# Side-chain chemistry of a minibinder against an N-acetyltransferase domain

This site asks a binder to cover greasy side chains while satisfying the charges and backbone polar groups that lie among them. It spans helices, strands and loops of the target, an N-acetyltransferase domain-containing protein, and the binder is an 86-residue helical miniprotein. All structures, and the effect of every mutation, are inferred by computation rather than measured.

Target sequence: MSFQIREATIDDIDALCSLTKELKGSSISYEDMNNRLQFVQMSPFDFLYVYEEEETIFGLLGFRIRENLEDVTRYGEISIISVDSTIRRKGIGQVLMDYAEQLAKTHNCIGTWLVSGTNRLEAHPFYKKLGYEVNGYRFVKYF

Starting binder sequence: SEEEKLEELEELKEEQAEIKEEDSKTLKEIEVLRKELRKLEKSEDKEKNKKKIKELRKKIREKRRKVNRGIMELIALYAKEEKVAQ

A model of the two together, with the target as the first chain:
């Protein structure tokens, strides 16, 4: 009948692990996910949401408020978004993006941004249709 | 009718404004609670304040959930506004 988007709880950890594995291709242990959830729950700047329909979790959304020092503005970063691959054409990704944008507005962010890996070619048209523009490169260095 | 349409749109915008105001107020309340929490966590008496720290964290979580519900309500009202405007 209806769906909701709500903050993730400890009862969602198995679903969070499953949805993260679909996105990243590798597993996160229950203990590691629980630790990440506790970090998010204590942070004033980090949020983790689930899309729930009929007591089943079909998506997740990670969000972070980014403060800029140089022009006293903030952005909403969509740090992770994942939708259950078995549930196509229900528009869950769109619903999560709409939620993230309203969340950013509610927190007085001037916009939202995200990083989509270069190997996520099918996702790029989705973001462009939503009005996102490509305007930079992410440089990564591991230690 | 067009007049009924415009009246409904105005009512929807008023509901939206009320929720935005309430969400803004709740976020300010969270900020106050976070400042109090930080003082207690930095205190050398934080073990004595363990119960109060727990209560503040719980209250912050409850207020965050209230903002989440307001955001969901706003999204629903925006969708309804779009349909009426068609």
């Amino acid at each position: 009948m209806s769906f909701q988007i709500r903050e993730a709880t400890i009862d969602d950890i198995d679903a969070l692990c499953s949805l993260t594995k679909e996105l990243k291709g590798s597993s996160i242990s229950y203990e590691d996910m629980n630790n990440r959830l506790q970090f998010v729950q204590m942070s004033p700047f980090d949020f983790l949401y689930v899309y729930e329909e009929e007591e089943t979790i079909f998506g997740l959304l990670g969000f972070r408020i980014r403060e800029n020092l140089e022009d006293v503005t903030r952005y909403g970063e969509i740090s992770i978004i994942s939708v259950d691959s078995t549930i196509r054409r229900k528009g869950i990704g769109q619903v999560l993006m709409d939620y993230a944008e309203q969340l950013a507005k509610t927190h007085n962010c001037i916009g939202t941004w995200l990083v989509s890996g270069t190997n996520r070619l099918e996702a790029h048209p989705f973001y462009k249709k939503l009005g996102y523009e490509v305007n930079g490169y992410r440089f990564v260095k591991y230690f | 009718s067009e007049e009924e349409k415009l009246e409904e749109l105005e009512e929807l915008k008023e509901e939206q404004a009320e929720i935005k105001e309430e969400d803004s107020k709740t976020l300010k309340e969270i900020e106050v609670l976070r400042k109090e929490l930080r003082k207690l966590e930095k205190s050398e008496d934080k073990e004595k304040n363990k119960k109060k720290i727990k209560e503040l964290r719980k209250k912050i979580r409850e207020k965050r959930r209230k903002v989440n519900r307001g955001i969901m309500e706003l999204i629903a009202l925006y969708a309804k506004e779009e349909k009426v405007a068609q």

Each variant is built on, and compared with, the working design, meaning the best one up to that point.

## The second helix, between target Glu7 and Tyr99

N68A is likely beneficial for binding the target. In the binder's second helix, Asn68 hydrogen bonds to target Tyr99 and the backbone of target Ile5, whereas Ala68 keeps only a backbone hydrogen bond to Tyr99. The gain despite a lost bond suggests that a compact, helix-favoring residue suits this spot better than an amide that must shed water. Ala68 enters the working design.

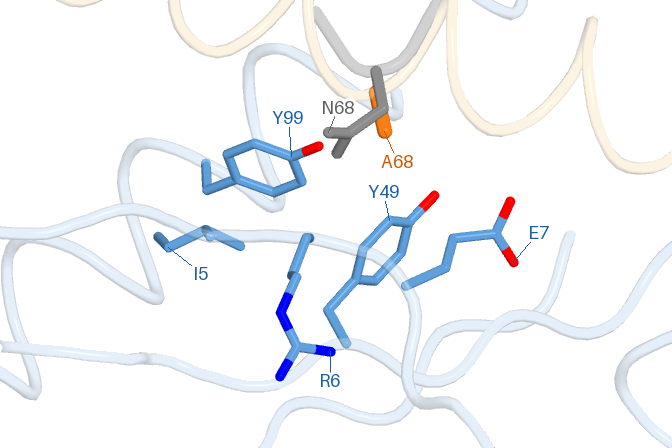
N68A near target Ile5 and Tyr99, with the old side chain gray, the new one orange and target residues blue, as in all close-ups. The close-ups each come from a single predicted structure, whose polar contacts are dashed; the text counts only contacts that most of the models share.

R64Y with L74Y makes for a far worse predicted binder. Binder Arg64 forms a salt bridge with target Glu7, lies against Phe47 and hydrogen bonds to the backbone of Ser43 and Asp46, while binder Leu74 touches target Gln102. The variant cannot be placed reliably on the target. Tyrosine lacks arginine's charge and multiple donors, a plausible cause, though the added bulk at 74 may contribute.

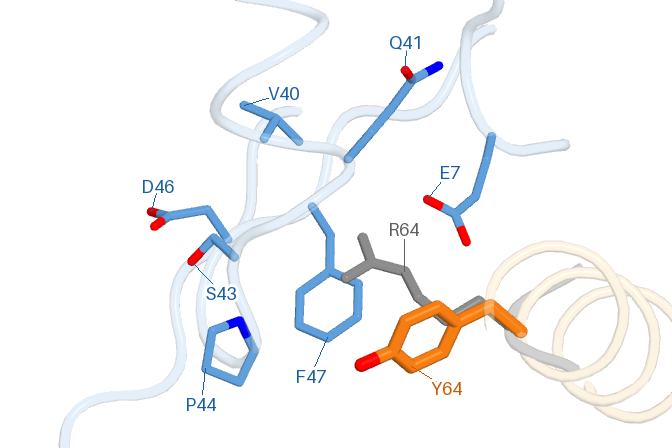
R64Y laid onto the earlier design's pose, near target Glu7, Ser43, Asp46 and Phe47.

The I71L, Y78F form is expected to grip the target much less tightly. Binder Ile71 sits among target Tyr99, Gln102, Leu103 and Thr106, while binder Tyr78 only grazes Gln102. No dependable binding mode emerges. Leucine's different branching may fit poorly against the target helix, but that effect cannot be separated from the loss of the tyrosine hydroxyl.

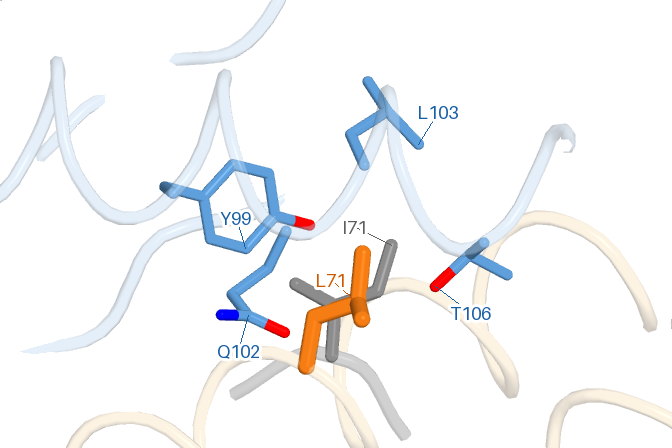
I71L beside target Tyr99, Gln102, Leu103 and Thr106.

With R65F and M72L, the binder is predicted to bind far more weakly than the working design. Binder Arg65 brushes target Glu7, and binder Met72 covers target Phe3, Gln4, Ile5 and Tyr99. The docking becomes uncertain, so either a phenyl ring beside an acid or the shorter reach of leucine could be responsible.

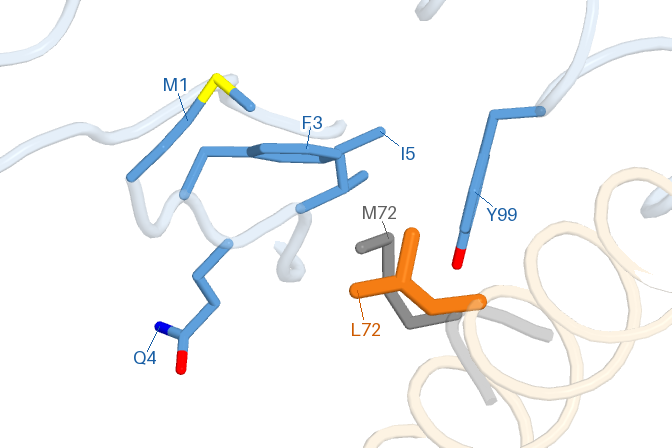
M72L near target Phe3, Gln4, Ile5 and Tyr99.

Under I71V and M72F, the computed affinity moves upward. Val71 retains all four target partners of isoleucine, and Phe72 all four of methionine. Binder Asp23 also reaches target Thr106, and binder Ala68 meets target Tyr49. A rigid ring may cover the nonpolar patch better, and the smaller valine may permit closer seating, but their contributions are unresolved. Both mutations are carried forward.

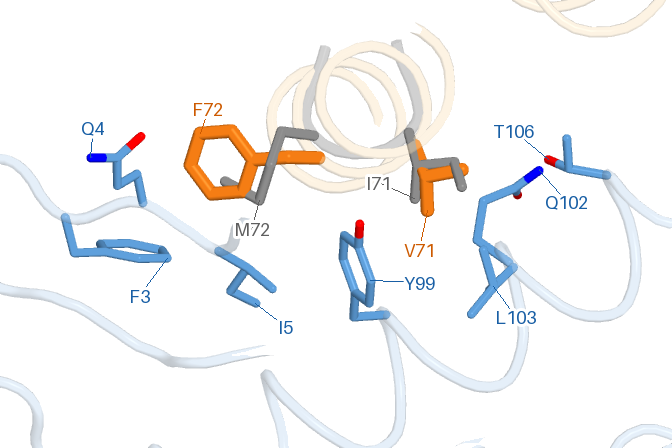
M72F and I71V against target Phe3, Ile5, Tyr99, Leu103 and Thr106.

## The target's Tyr99 helix and the groups around Phe47

L74V with I75K is likely strongly detrimental to binding. Binder Leu74 rests on target Gln102, and binder Ile75 on Tyr99 and Gln102, but the variant has no convincing placement. Lysine may bring a poorly solvated charge against the tyrosine ring, while valine shortens the side chain at 74 and is less favorable in a helix.

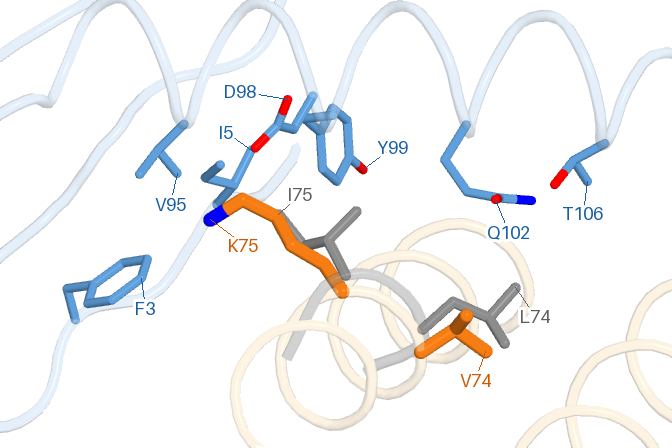
I75K and L74V laid onto the earlier design's pose, near target Asp98, Tyr99 and Gln102.

Against the target, R64Q with I75V makes for a much poorer binder in the prediction. In the working design, binder Arg64 pairs with target Glu7 and hydrogen bonds to the backbone of Val40, Ser43 and Asp46. Gln64 loses all these bonds and only skims the surface. Val75 keeps target Tyr99 and Gln102 and adds Asp98, so the shorter, neutral residue at 64 is the likelier cause.

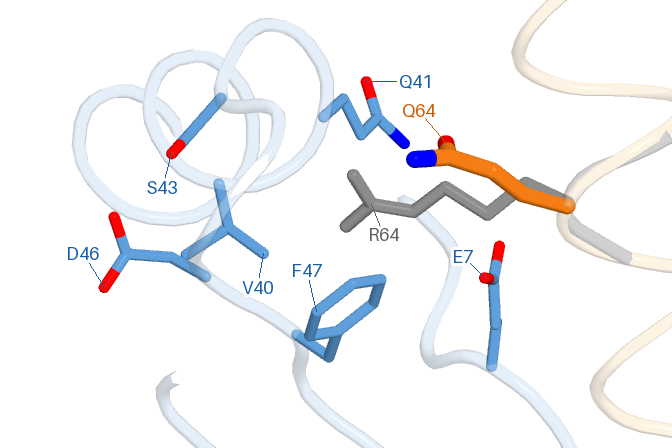
R64Q near target Glu7, Val40, Ser43, Asp46 and Phe47.

The R64A, A68L form is modelled as holding the target far less tightly, and its position on the target is unresolved. Alanine at 64 cannot supply the arginine's salt bridge or side-chain hydrogen bonds. Leucine at 68 also adds bulk where alanine already meets target Tyr49 and Tyr99, so crowding may compound the loss.

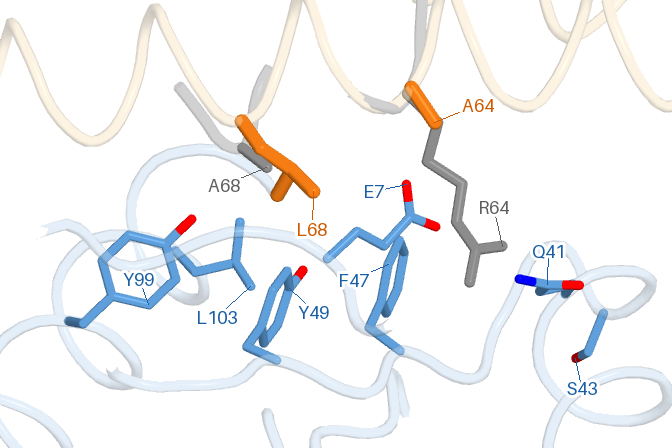
R64A and A68L near target Glu7, Phe47, Tyr49 and Tyr99.

A variant carrying F72L and I75V is predicted to bind about as strongly as the working design, which stays unchanged. Leu72 gives up target Phe3 but keeps Gln4, Ile5 and Tyr99, and Val75 again adds Asp98. Binder Arg64 loses only its bond to the target Val40 backbone. This tolerance points toward R64Q and R65F as the main liabilities in the earlier pairings with Val75 and Leu72, although Leu72 now sits in a different background.

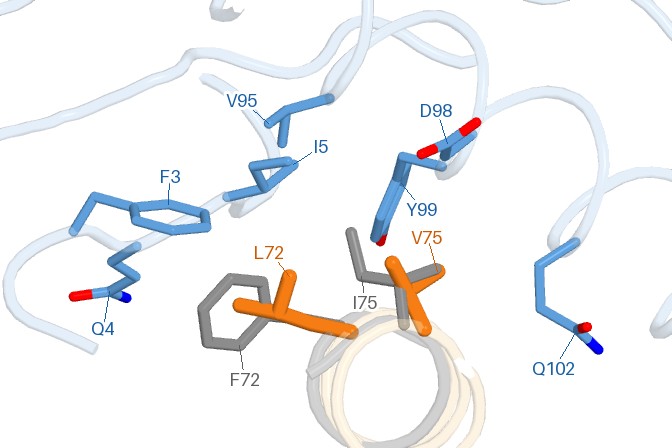
F72L and I75V near target Phe3, Ile5, Asp98, Tyr99 and Gln102.

## The first helix, along target Pro44 and His107

Under L27N and R64Y, the predicted affinity falls steeply. Leu27, in the binder's first helix, lies on target Thr106 and His107, whereas Asn27 has just a hydrogen bond to His107. Tyr64 trades the arginine's polar network for contacts with target Pro44, Phe47, Ile65 and His107.

The binder shifts as well: its Arg34 leaves target Pro44 for Phe45 and a salt bridge with Glu67, and its Glu31 pairs with target Arg74. These new ion pairs do not appear to compensate, consistent with Arg64 helping to set the binder's position.

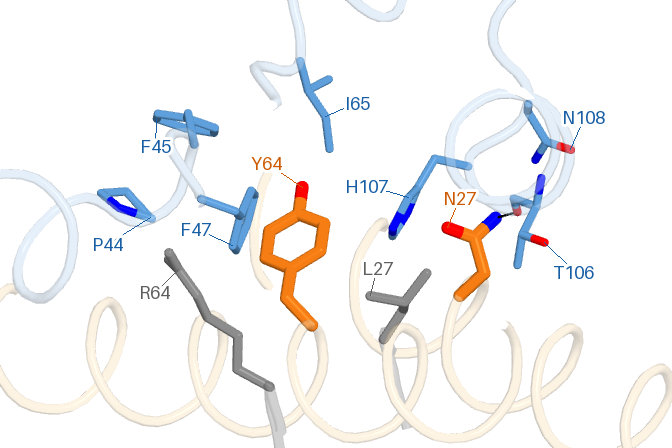
R64Y and L27N near target Pro44, Phe47, Thr106 and His107.

L27A with A68G is likely detrimental to binding. Ala27 scarcely reaches target Thr106 and His107, and Gly68 keeps the backbone bond to target Tyr99 but loses Tyr49. Binder Asp23 and Val71 leave target Thr106, and binder Arg64 no longer nestles against target Glu7, though their salt bridge persists. Target Arg74 gains a salt bridge with binder Glu31 but also comes close to the like charge of binder Arg34. Both mutations remove nonpolar surface, and glycine may loosen the helix, so either could explain the decline.

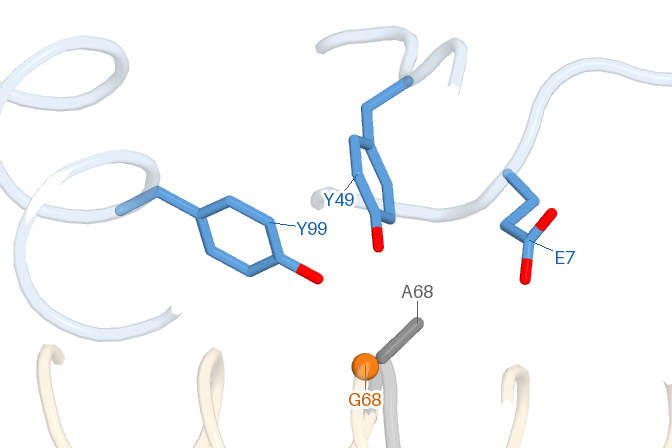
A68G near target Glu7, Tyr49 and Tyr99.

R34F with R65Q makes for a better predicted binder. Arg34 touches only target Pro44, while Phe34 spreads across Met42, Ser43 and Pro44, where a ring can plausibly bury proline and methionine surface. Gln65 turns a glancing contact with target Glu7 into a close one and hydrogen bonds to its backbone. Binder Asp23 loses target Thr106. Both mutations add contacts, so neither can take sole credit, and both join the working design.

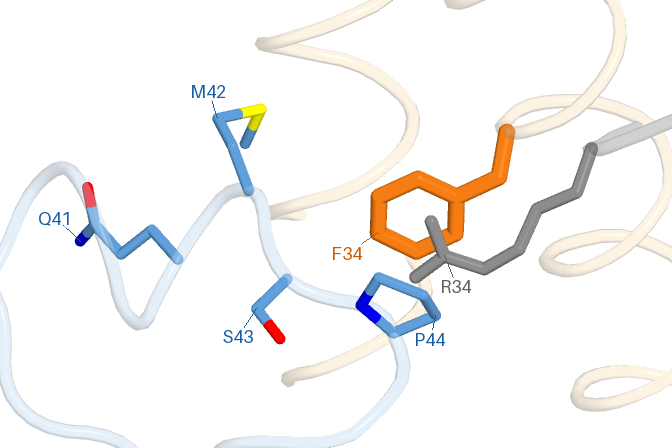
R34F beside target Gln41, Met42, Ser43 and Pro44.

## The target's first strand and the interface margins

The I60L, F72V form is expected to grip the target less tightly. Binder position 60 is marginal: isoleucine grazes target Gln41 and Met42, and leucine only Gln41. Binder Phe72 now covers target Phe3, Gln4 and Ile5, but Val72 reaches only Tyr99. Binder Ala68 and Tyr78 lose hydrogen bonds to target Tyr99 and Gln102, respectively. Binder Arg64 leaves target Gln41, while binder Asp23 regains target Thr106. Valine is probably too short to span to the strand, which methionine, leucine and phenylalanine all reach.

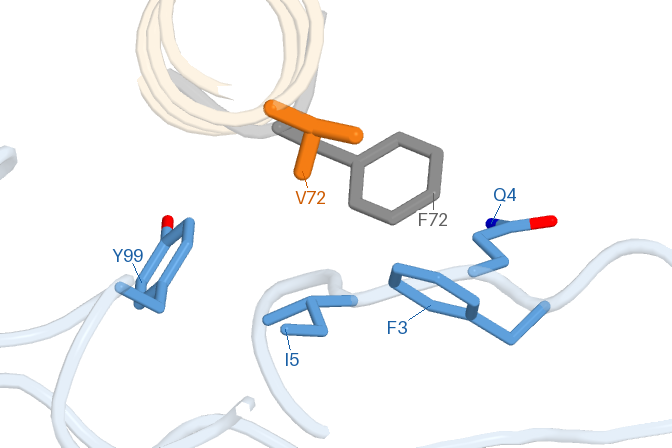
F72V near target Phe3, Gln4, Ile5 and Tyr99.

With Q16F and V84L, the binder is computed to bind about as strongly as the working design. Neither position makes lasting contact with the target before or after mutation, so the added nonpolar surface presumably goes unused. The hydrogen bond from binder Tyr78 to target Gln102 disappears without evident cost. Neither mutation is kept.

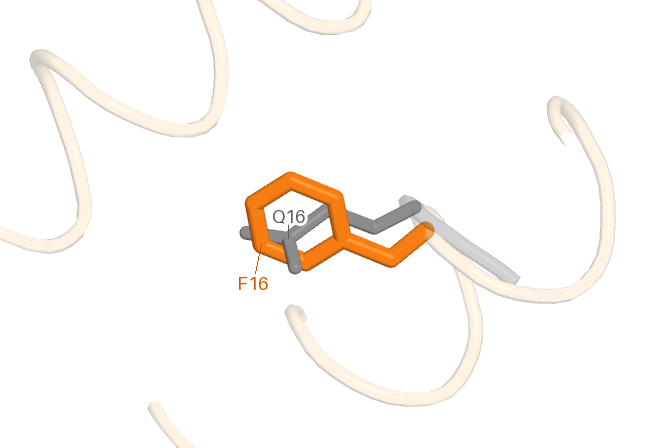
Q16F, with no target residue close enough to be drawn.

Under R57G and Q65L, the modelled affinity drops sharply. Binder Arg57 lies against target Met42, which glycine hardly touches. Leu65 still meets target Glu7 but cannot form glutamine's hydrogen bond to its backbone, and binder Arg64 loses contact with target Gln41. A destabilized helix, an unsatisfied backbone group or both may account for the loss.

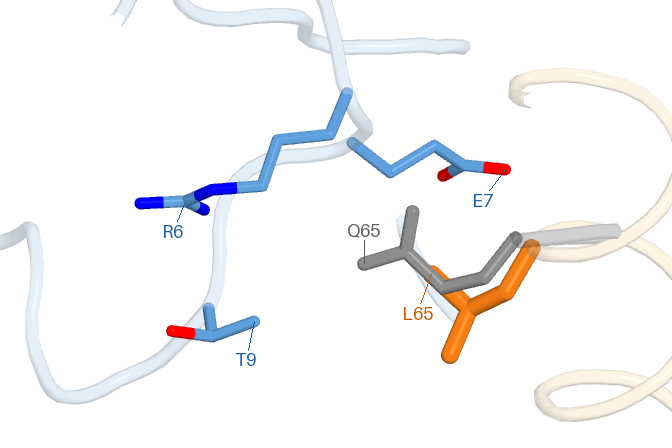
Q65L beside target Arg6, Glu7 and Thr9.

N49Y with I75V is likely about neutral for binding and is not adopted. Binder position 49 has no persistent target partner as either residue, and Val75 once more adds target Asp98 to Tyr99 and Gln102. Binder Arg64 gains a hydrogen bond to the target Gln41 backbone, while binder Tyr78 loses its bond to target Gln102. Isoleucine and valine thus appear largely interchangeable at 75.

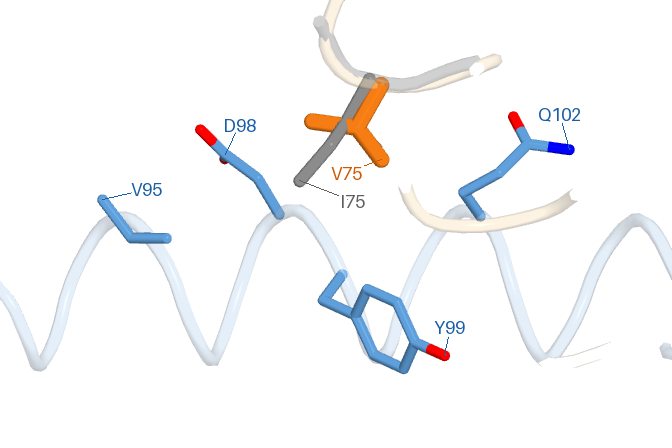
I75V near target Val95, Asp98, Tyr99 and Gln102.

## The interface as a whole

The best design carries R34F, R65Q, N68A, I71V and M72F. It is predicted to bind far better than the starting binder, with a confidently modelled interface.

Final binder sequence: SEEEKLEELEELKEEQAEIKEEDSKTLKEIEVLFKELRKLEKSEDKEKNKKKIKELRKKIREKRQKVARGVFELIALYAKEEKVAQ

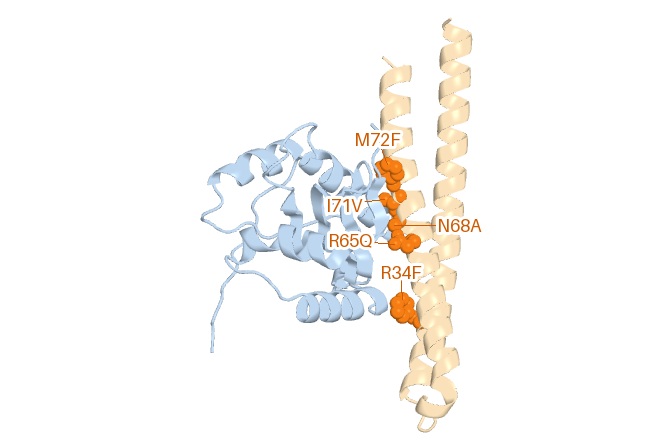
The final complex, with the target pale blue, the binder pale orange and side chains that differ from the start shown as orange spheres.

The predictions favor arginine at binder position 64, pairing with target Glu7 and bonding to the backbone of Val40, Ser43 and Asp46. Every variant replacing it fares far worse, though each carries a second mutation. Next to it, they favor glutamine at 65, bonded to the target Glu7 backbone, and alanine at 68, the one position where a single mutation isolates a gain.

Along the target's Tyr99 helix, the favored binder residues are valine at 71, leucine at 74 and isoleucine or valine at 75. Position 72 appears to need a nonpolar side chain long enough to reach target Gln4 and Ile5, such as phenylalanine or leucine. On the flanks, the favored design places Phe34 on the target's Pro44 loop, Leu27 on Thr106 and His107, and Arg57 and Arg61 against Met42.

On the evidence of paired mutations, the predictions argue against nonpolar residues at 65, glycine at 57 or 68, leucine at 68 or 71, valine at 72, lysine at 75 and shrinking Leu27. Adding nonpolar bulk away from the interface brings no predicted benefit.